Engineer: Which surface of the target does this minibinder cover?

Analyst: A patch of strands, neighbouring loops and a short stretch of helix on a Txe/YoeB family addiction module toxin from Longimicrobium sp. The binder lays its first and fourth helices across it. Every structure and outcome here is computed, and none is measured in a lab.

Engineer: The target sequence is MSSSGSIMTAAKRRADEPATSPAVPKEDRQAIVFSRFRQDLAWWIGSSPRTALRVMRLVEEIVRDPYFGTGKPEGLKHDKLGSWSRRITDSDRLIYLVQGASVYFLAARWHYERR

The starting binder is MEKEVLEAIEDLIIKILSGEPISKENLKAVKRLLKAYEKFLKKTNNSEQLEKLKEILKKIPDKTSDPSEAIKALLKAILEFIEEIKQ

Predicted structure:
């Protein structure tokens, strides 16, 4: 049983403590799930439950820190909406958009590279 | 209402991400939904939210020939509005 909050292991991934060291993120962002994302997740549940579990692990990481984590977080430069991606498989991406206190989960089977 | 607006802009966001042409029909659908919400706000005297929504409606292009940048600004403004009314 651990008395420490999970945030204490958040590692100094940005390591810019001097400027914002007192401001520790205290709350996860709200997750807002679009219909495409729900459909993609349902597809993974039926076709690859292991991949569905990875999708949900990514969701948990993203709401805690949308800019750092597994799956190679990348900003989508071409759309200029502020959307981001995470790798789910070699060819499939999780797409999300960060806005204010929310993360909008847009797709969980996005592939613009046929590999 | 917010859910319906989010569903309407989802198609626009997906098209932007995929590089597909933006449908003017999708944009008009979003505008109609926001105008319906404006009528609701007038009836319920939510003046703060009403002012924010009026600013968003002014930004919706009626017949723009440059839809990509205007649509992105519109989507950001709509998302900001949705975030504000949730609080």
């Amino acid at each position: 049983m651990s008395s420490s909050g999970s945030i204490m292991t958040a590692a100094k991934r940005r390591a810019d403590e001097p400027a914002t060291s007192p401001a520790v993120p205290k709350e996860d962002r709200q997750a807002i799930v679009f219909s495409r994302f729900r459909q993609d997740l349902a597809w993974w549940i039926g076709s690859s439950p292991r991949t569905a579990l990875r999708v949900m692990r990514l969701v948990e990481e993203i709401v805690r820190d949308p800019y750092f984590g597994t799956g190679k977080p990348e900003g989508l430069k071409h759309d200029k909406l502020g959307s981001w991606s995470r790798r789910i498989t070699d060819s499939d991406r999780l797409i999300y958009l960060v806005q204010g206190a929310s993360v909008y989960f847009l797709a969980a089977r996005w592939h613009y590279e046929r590999r | 209402m917010e859910k319906e607006v989010l569903e309407a802009i989802e198609d626009l966001i997906i098209k932007i991400l995929s590089g597909e042409p933006i449908s003017k029909e999708n944009l008009k659908a979003v505008k109609r939904l926001l105008k319906a919400y404006e009528k609701f706000l007038k009836k319920t005297n939510n003046s703060e939210q009403l002012e924010k929504l009026k600013e968003i409606l002014k930004k919706i292009p009626d017949k723009t020939s440059d839809p990509s940048e205007a649509i992105k600004a519109l989507l950001k403004a709509i998302l900001e509005f949705i975030e504000e009314i949730k609080q």

Each mutant is built on, and compared with, the best design so far, our template. Does changing binder leucine 79 to serine favour or disfavour binding?

Analyst: It strongly disfavours predicted binding. Leu79, on helix 4, rests against target Leu97, Gln99 and Tyr104. With serine the binder has no reliable placement, probably because a small polar group leaves that largely greasy patch uncovered.

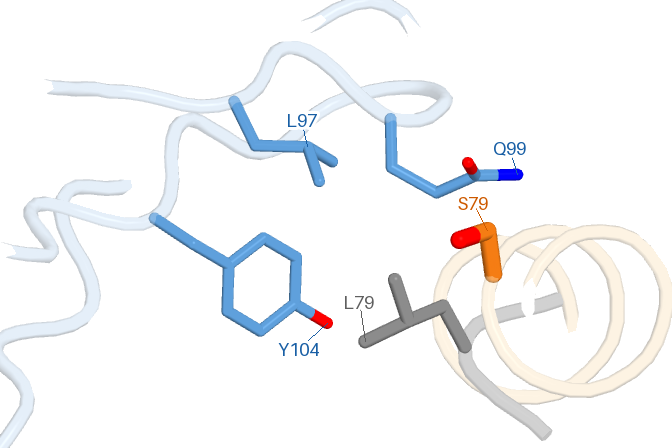
Leucine 79 to serine, overlaid on the template's pose near target Leu97, Gln99 and Tyr104, with the old side chain gray, the new one orange and target residues blue. Here and below, any dashes link polar atoms that lie close in one sampled model; the text counts only contacts that most of the models share.

Engineer: Does leucine 6 to alanine undermine what the template does well?

Analyst: Yes, it is predicted to undermine it badly. Leu6, on helix 1, meets the rings of target Phe34 and Tyr104. Alanine is probably too short to reach them, and the docking becomes uncertain.

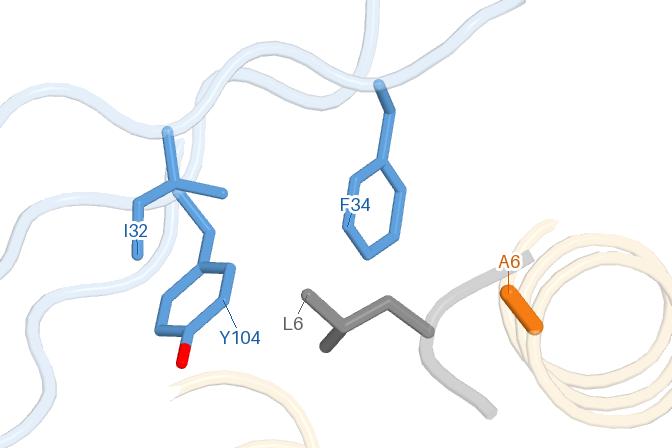
Leucine 6 to alanine, beside target Ile32, Phe34 and Tyr104.

Engineer: True or false: glutamate 83 to leucine makes a weaker binder.

Analyst: True, it is modelled as weaker. Glu83, on helix 4, touches target Gln99 and Tyr104 and hydrogen-bonds to Ser102 and Tyr104. Leucine's side chain cannot make those bonds, which may be why no clear pose emerges.

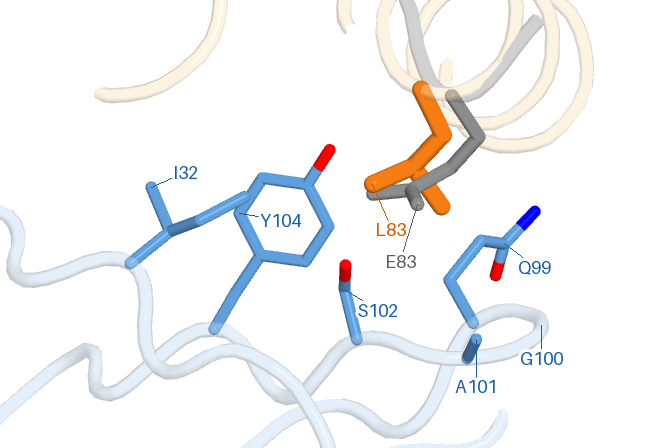
Glutamate 83 to leucine, near target Gln99, Ser102 and Tyr104.

Engineer: Are leucine 6 to arginine, glutamate 10 to tyrosine and lysine 72 to glutamate together favourable or unfavourable?

Analyst: Very unfavourable for predicted binding. In the template, Leu6 covers target aromatics, Glu10 hydrogen-bonds to target Ser35 and the Arg36 backbone, and Lys72 to the target Asp79 backbone. The mutant has no dependable pose. Glutamate might repel Asp79, but no single edit can be blamed.

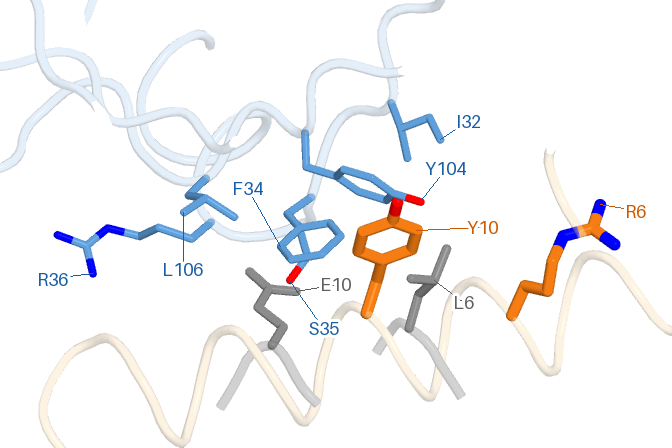
Glutamate 10 to tyrosine and leucine 6 to arginine, overlaid on the template's pose near target Phe34, Ser35, Arg36 and Tyr104.

Engineer: Would I regret ordering leucine 6 to glutamate?

Analyst: Probably; predicted binding gets worse, and the placement is doubtful. Glutamate brings a charge where leucine lies against target Phe34 and Tyr104. Taken with alanine, this suggests the site needs both reach and nonpolar character.

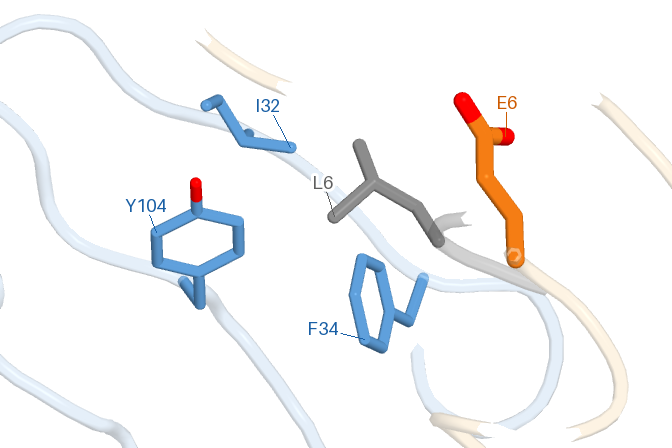
Leucine 6 to glutamate, beside target Ile32, Phe34 and Tyr104.

Engineer: What is the effect of glutamate 10 to lysine?

Analyst: Negative, and heavily so in the prediction. Glu10, on helix 1, leans on target Phe34 and can accept hydrogen bonds from the backbone of Ser35 and Arg36. Lysine's amine cannot, and brings positive charge near that arginine, which may explain the unsettled docking.

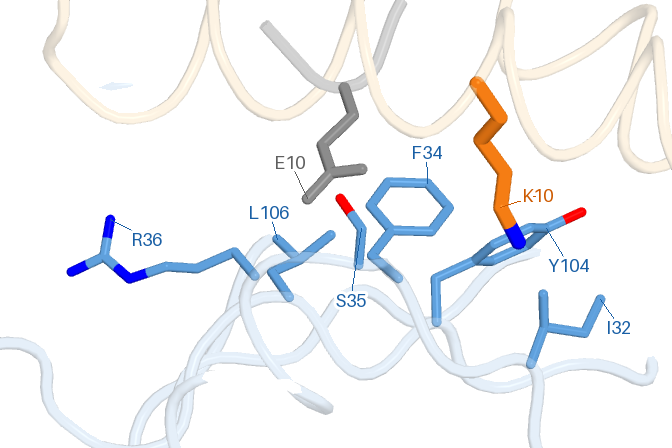
Glutamate 10 to lysine, overlaid on the template's pose near target Phe34, Ser35 and Arg36.

Engineer: Comment on glutamate 10 to aspartate with leucine 17 to methionine and lysine 72 to arginine.

Analyst: The set disfavours predicted binding. Asp10 keeps the bonds to target Ser35 but misses Arg36. Met17 keeps target Trp110 and trades Asp79 for Ile95. Arg72 retains the bond to the target Asp79 backbone but loses the packing on Asp79 and Leu81. Any of these losses could contribute.

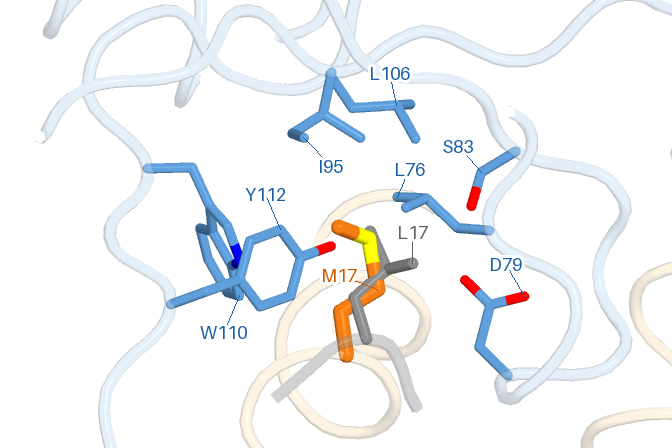
Leucine 17 to methionine, among target Asp79, Ile95, Leu106 and Trp110.

Engineer: Does serine 18 to leucine undermine the template?

Analyst: No, it builds on it, with a large predicted gain. Ser18, on helix 1, touches only target Trp110, while leucine also reaches Ile95 and likely suits both nonpolar side chains better. The binder shifts: its Ile14 gains target Phe34 and its Leu17 gains Leu81 and Leu97, though its Glu10 loses the Arg36 bond and its Ile13 leaves Leu106. This mutant becomes the template.

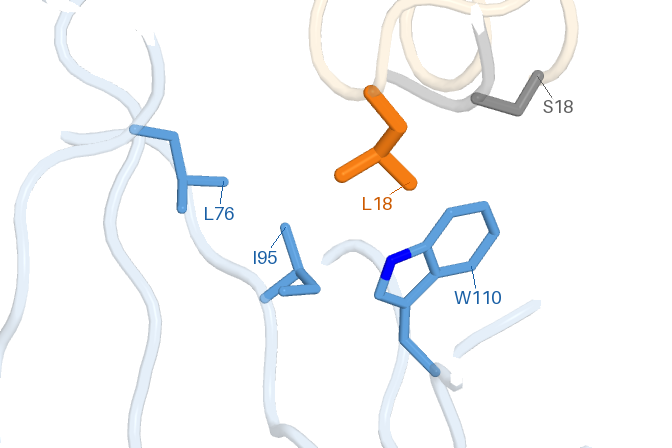
Serine 18 to leucine, beside target Leu76, Ile95 and Trp110.

Engineer: True or false: glutamate 83 to lysine weakens binding.

Analyst: False, it is predicted to strengthen it. Like glutamate in this template, lysine lies against target Ile32 and Tyr104 and hydrogen-bonds to Ser102, though it gives up the Tyr104 bond. Since leucine fares worse, a long chain with a polar tip seems to matter more than the sign of the charge. Binder Leu79 also trades target Gln99 for Phe34, but the contacts do not clearly explain the gain. Lys83 carries forward.

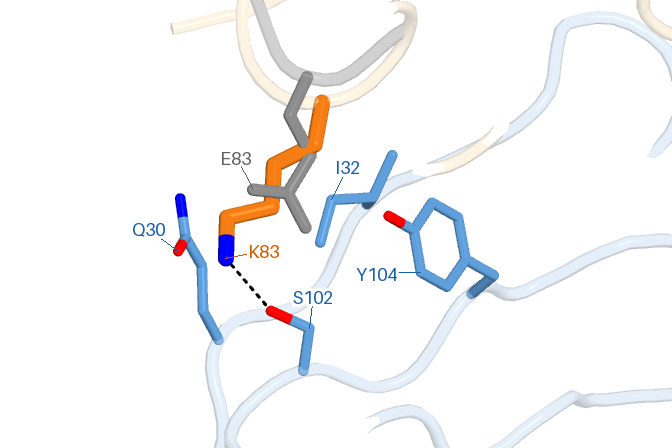
Glutamate 83 to lysine, near target Gln30, Ile32, Ser102 and Tyr104.

Engineer: State whether leucine 79 to phenylalanine, glutamate 80 to isoleucine and lysine 86 to leucine together are favourable or unfavourable.

Analyst: Highly unfavourable, as modelled, with no trustworthy pose. In the template, Leu79 fits among target Phe34, Leu97 and Tyr104, Glu80 only grazes Tyr104, and Lys86 hydrogen-bonds to the target Val33 backbone. Crowding by the ring or loss of that bond could each be responsible.

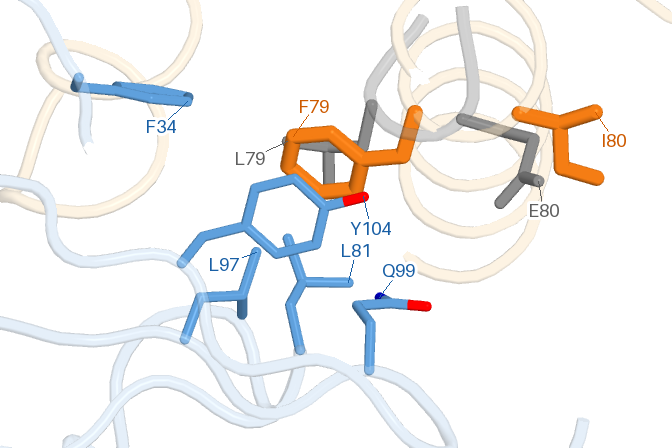
Leucine 79 to phenylalanine and glutamate 80 to isoleucine, near target Phe34, Leu97, Gln99 and Tyr104.

Engineer: Is leucine 79 to isoleucine something I'd regret ordering?

Analyst: Probably; computed binding declines. Isoleucine keeps target Leu97 and Tyr104 but loses Phe34 and the bond from its own backbone to Tyr104. It branches closer to the main chain, so shape apparently counts here as well as greasiness.

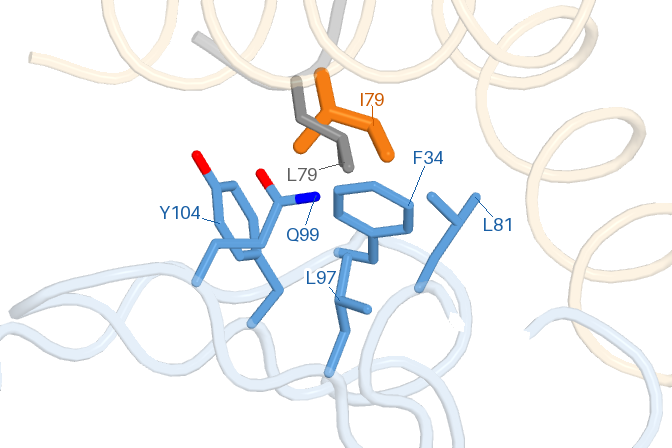
Leucine 79 to isoleucine, among target Phe34, Leu97, Gln99 and Tyr104.

Engineer: A verdict on the effect of isoleucine 82 to valine?

Analyst: Negative, by prediction. Ile82, on helix 4, sits against target Phe34. Valine, one carbon smaller, hardly reaches the ring, which likely loosens the fit.

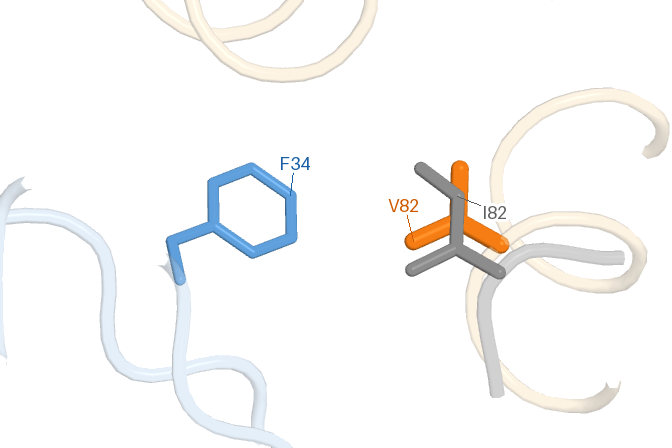
Isoleucine 82 to valine, beside target Phe34.

Engineer: Do glutamate 10 to isoleucine, isoleucine 14 to tryptophan and lysine 76 to asparagine together favour binding?

Analyst: They sharply disfavour predicted binding, leaving the placement unresolved. Isoleucine cannot replace Glu10's bonds to target Ser35. Tryptophan may overfill Ile14's space among target Phe34, Arg36, Leu106 and Trp110, and asparagine may fall short of target Leu81, which Lys76 touches. Their effects cannot be separated.

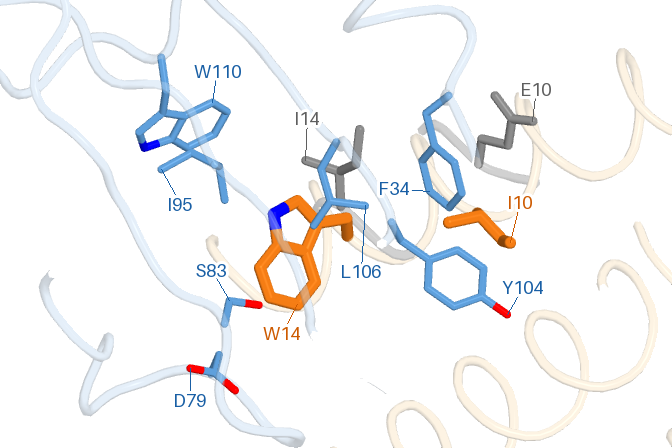
Isoleucine 14 to tryptophan and glutamate 10 to isoleucine, overlaid on the template's pose near target Phe34, Leu106 and Trp110.

Engineer: Does isoleucine 82 to methionine undermine the template's strengths?

Analyst: Yes, severely in the prediction. Methionine still touches target Phe34, while binder Ile14 loses target Leu106 and binder Glu7 loses Ser35. These changes hardly explain so large a drop, though with valine they suggest isoleucine's particular shape fits best.

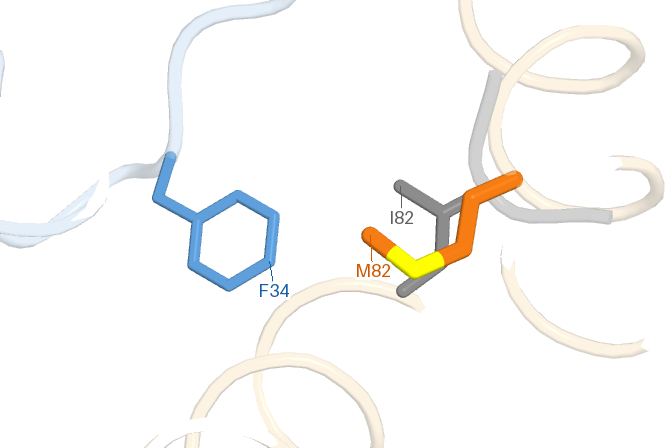
Isoleucine 82 to methionine, beside target Phe34.

Engineer: True or false: lysine 72 to arginine, lysine 76 to proline and glutamate 80 to leucine together weaken binding.

Analyst: False, the mutant is expected to bind more strongly. Arg72 keeps contact with target Lys80 and exchanges Leu81 for a bond to the Asp79 backbone. Pro76 also leaves Leu81, and its backbone bonds to target Gln99, while Leu80 only brushes Gln99 and Tyr104. Binder Ile16 now covers target Leu81 and binder Leu17 gains Ile95 and Leu106, though binder Glu10 loses one bond to Ser35. Proline usually strains a helix, and no edit can be credited alone. All three join the template.

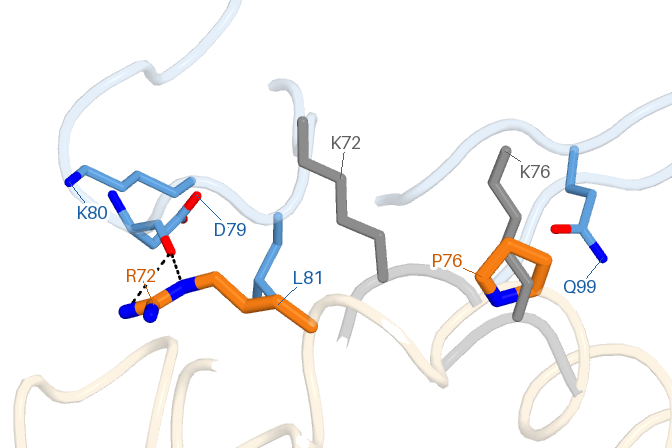
Lysine 72 to arginine and lysine 76 to proline, near target Asp79, Lys80, Leu81 and Gln99.

Engineer: Is glutamate 10 to tyrosine, by itself, favourable or unfavourable?

Analyst: Deeply unfavourable for modelled binding. Glu10 still touches target Phe34 and bonds to the Ser35 backbone. A bulky neutral ring probably cannot reproduce that arrangement, and the pose becomes unreliable.

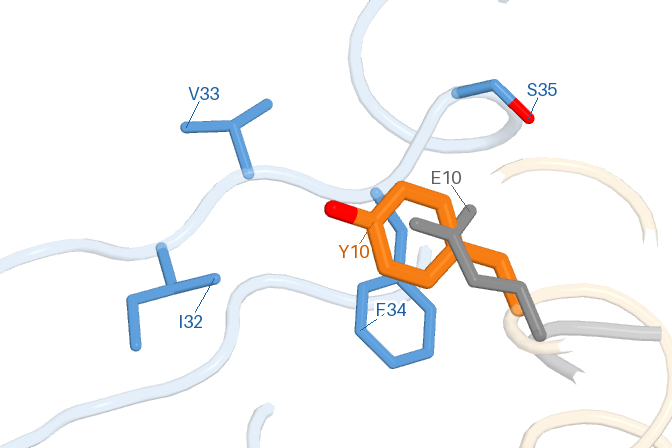
Glutamate 10 to tyrosine, near target Ile32, Val33, Phe34 and Ser35.

Engineer: Would I regret ordering leucine 80 to phenylalanine?

Analyst: Probably; predicted binding gets much worse. Leu80 only skims the target, and phenylalanine finds no consistent partner. The binder shifts, pulling its Ile16 off target Leu81 and its Leu17 off Ile95 and Leu106. The cost seems indirect, and the contacts do not show what causes the shift.

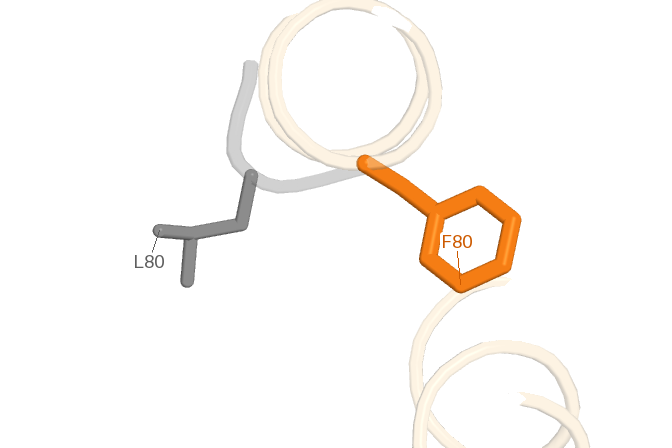
Leucine 80 to phenylalanine, with the template overlaid on the new pose and no target residue close enough to draw.

Engineer: Which design comes out best overall?

Analyst: The one carrying serine 18 to leucine, lysine 72 to arginine, lysine 76 to proline, glutamate 80 to leucine and glutamate 83 to lysine. Its interface is modelled with confidence, and its predicted binding is far better than the starting binder's.

Its sequence is MEKEVLEAIEDLIIKILLGEPISKENLKAVKRLLKAYEKFLKKTNNSEQLEKLKEILKKIPDKTSDPSEAIRALLPAILLFIKEIKQ

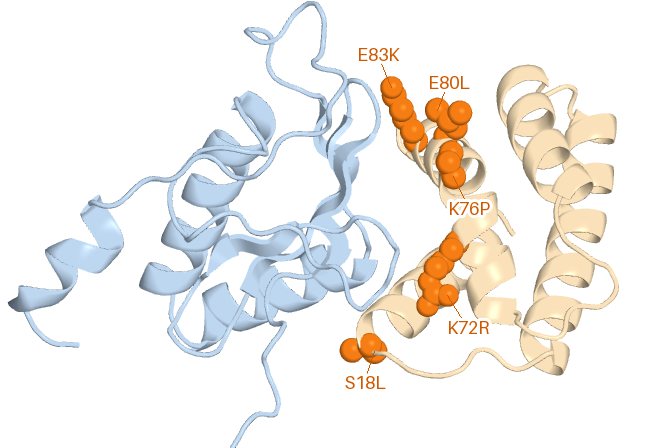
The final complex, with the target pale blue, the binder pale orange and side chains that differ from the start as orange spheres.

Engineer: So what does this target want from a binder?

Analyst: The predictions favour closely fitted aliphatic side chains in the middle. On helix 1, Ile13 and Ile14 cover target Phe34, Ile16 covers Leu81, and Leu17 and Leu18 meet the patch around Trp110. On helix 4, Leu75 and Leu79 cover target Leu97, with Leu79 also against Tyr104 and Ile82 against Phe34. Binder Leu6 matters in the starting pose, although it is not among the final contacts.

Around these, the predictions favour hydrogen-bonding partners: binder Glu10 for the target Ser35 backbone, Lys83 for Ser102, and, on less direct evidence, Arg72 and Lys86 for the Asp79 and Val33 backbones. They disfavour shrinking or charging binder position 6, replacing Glu10, reshaping Leu79 or Ile82 even conservatively, putting leucine at 83, and putting phenylalanine at 80.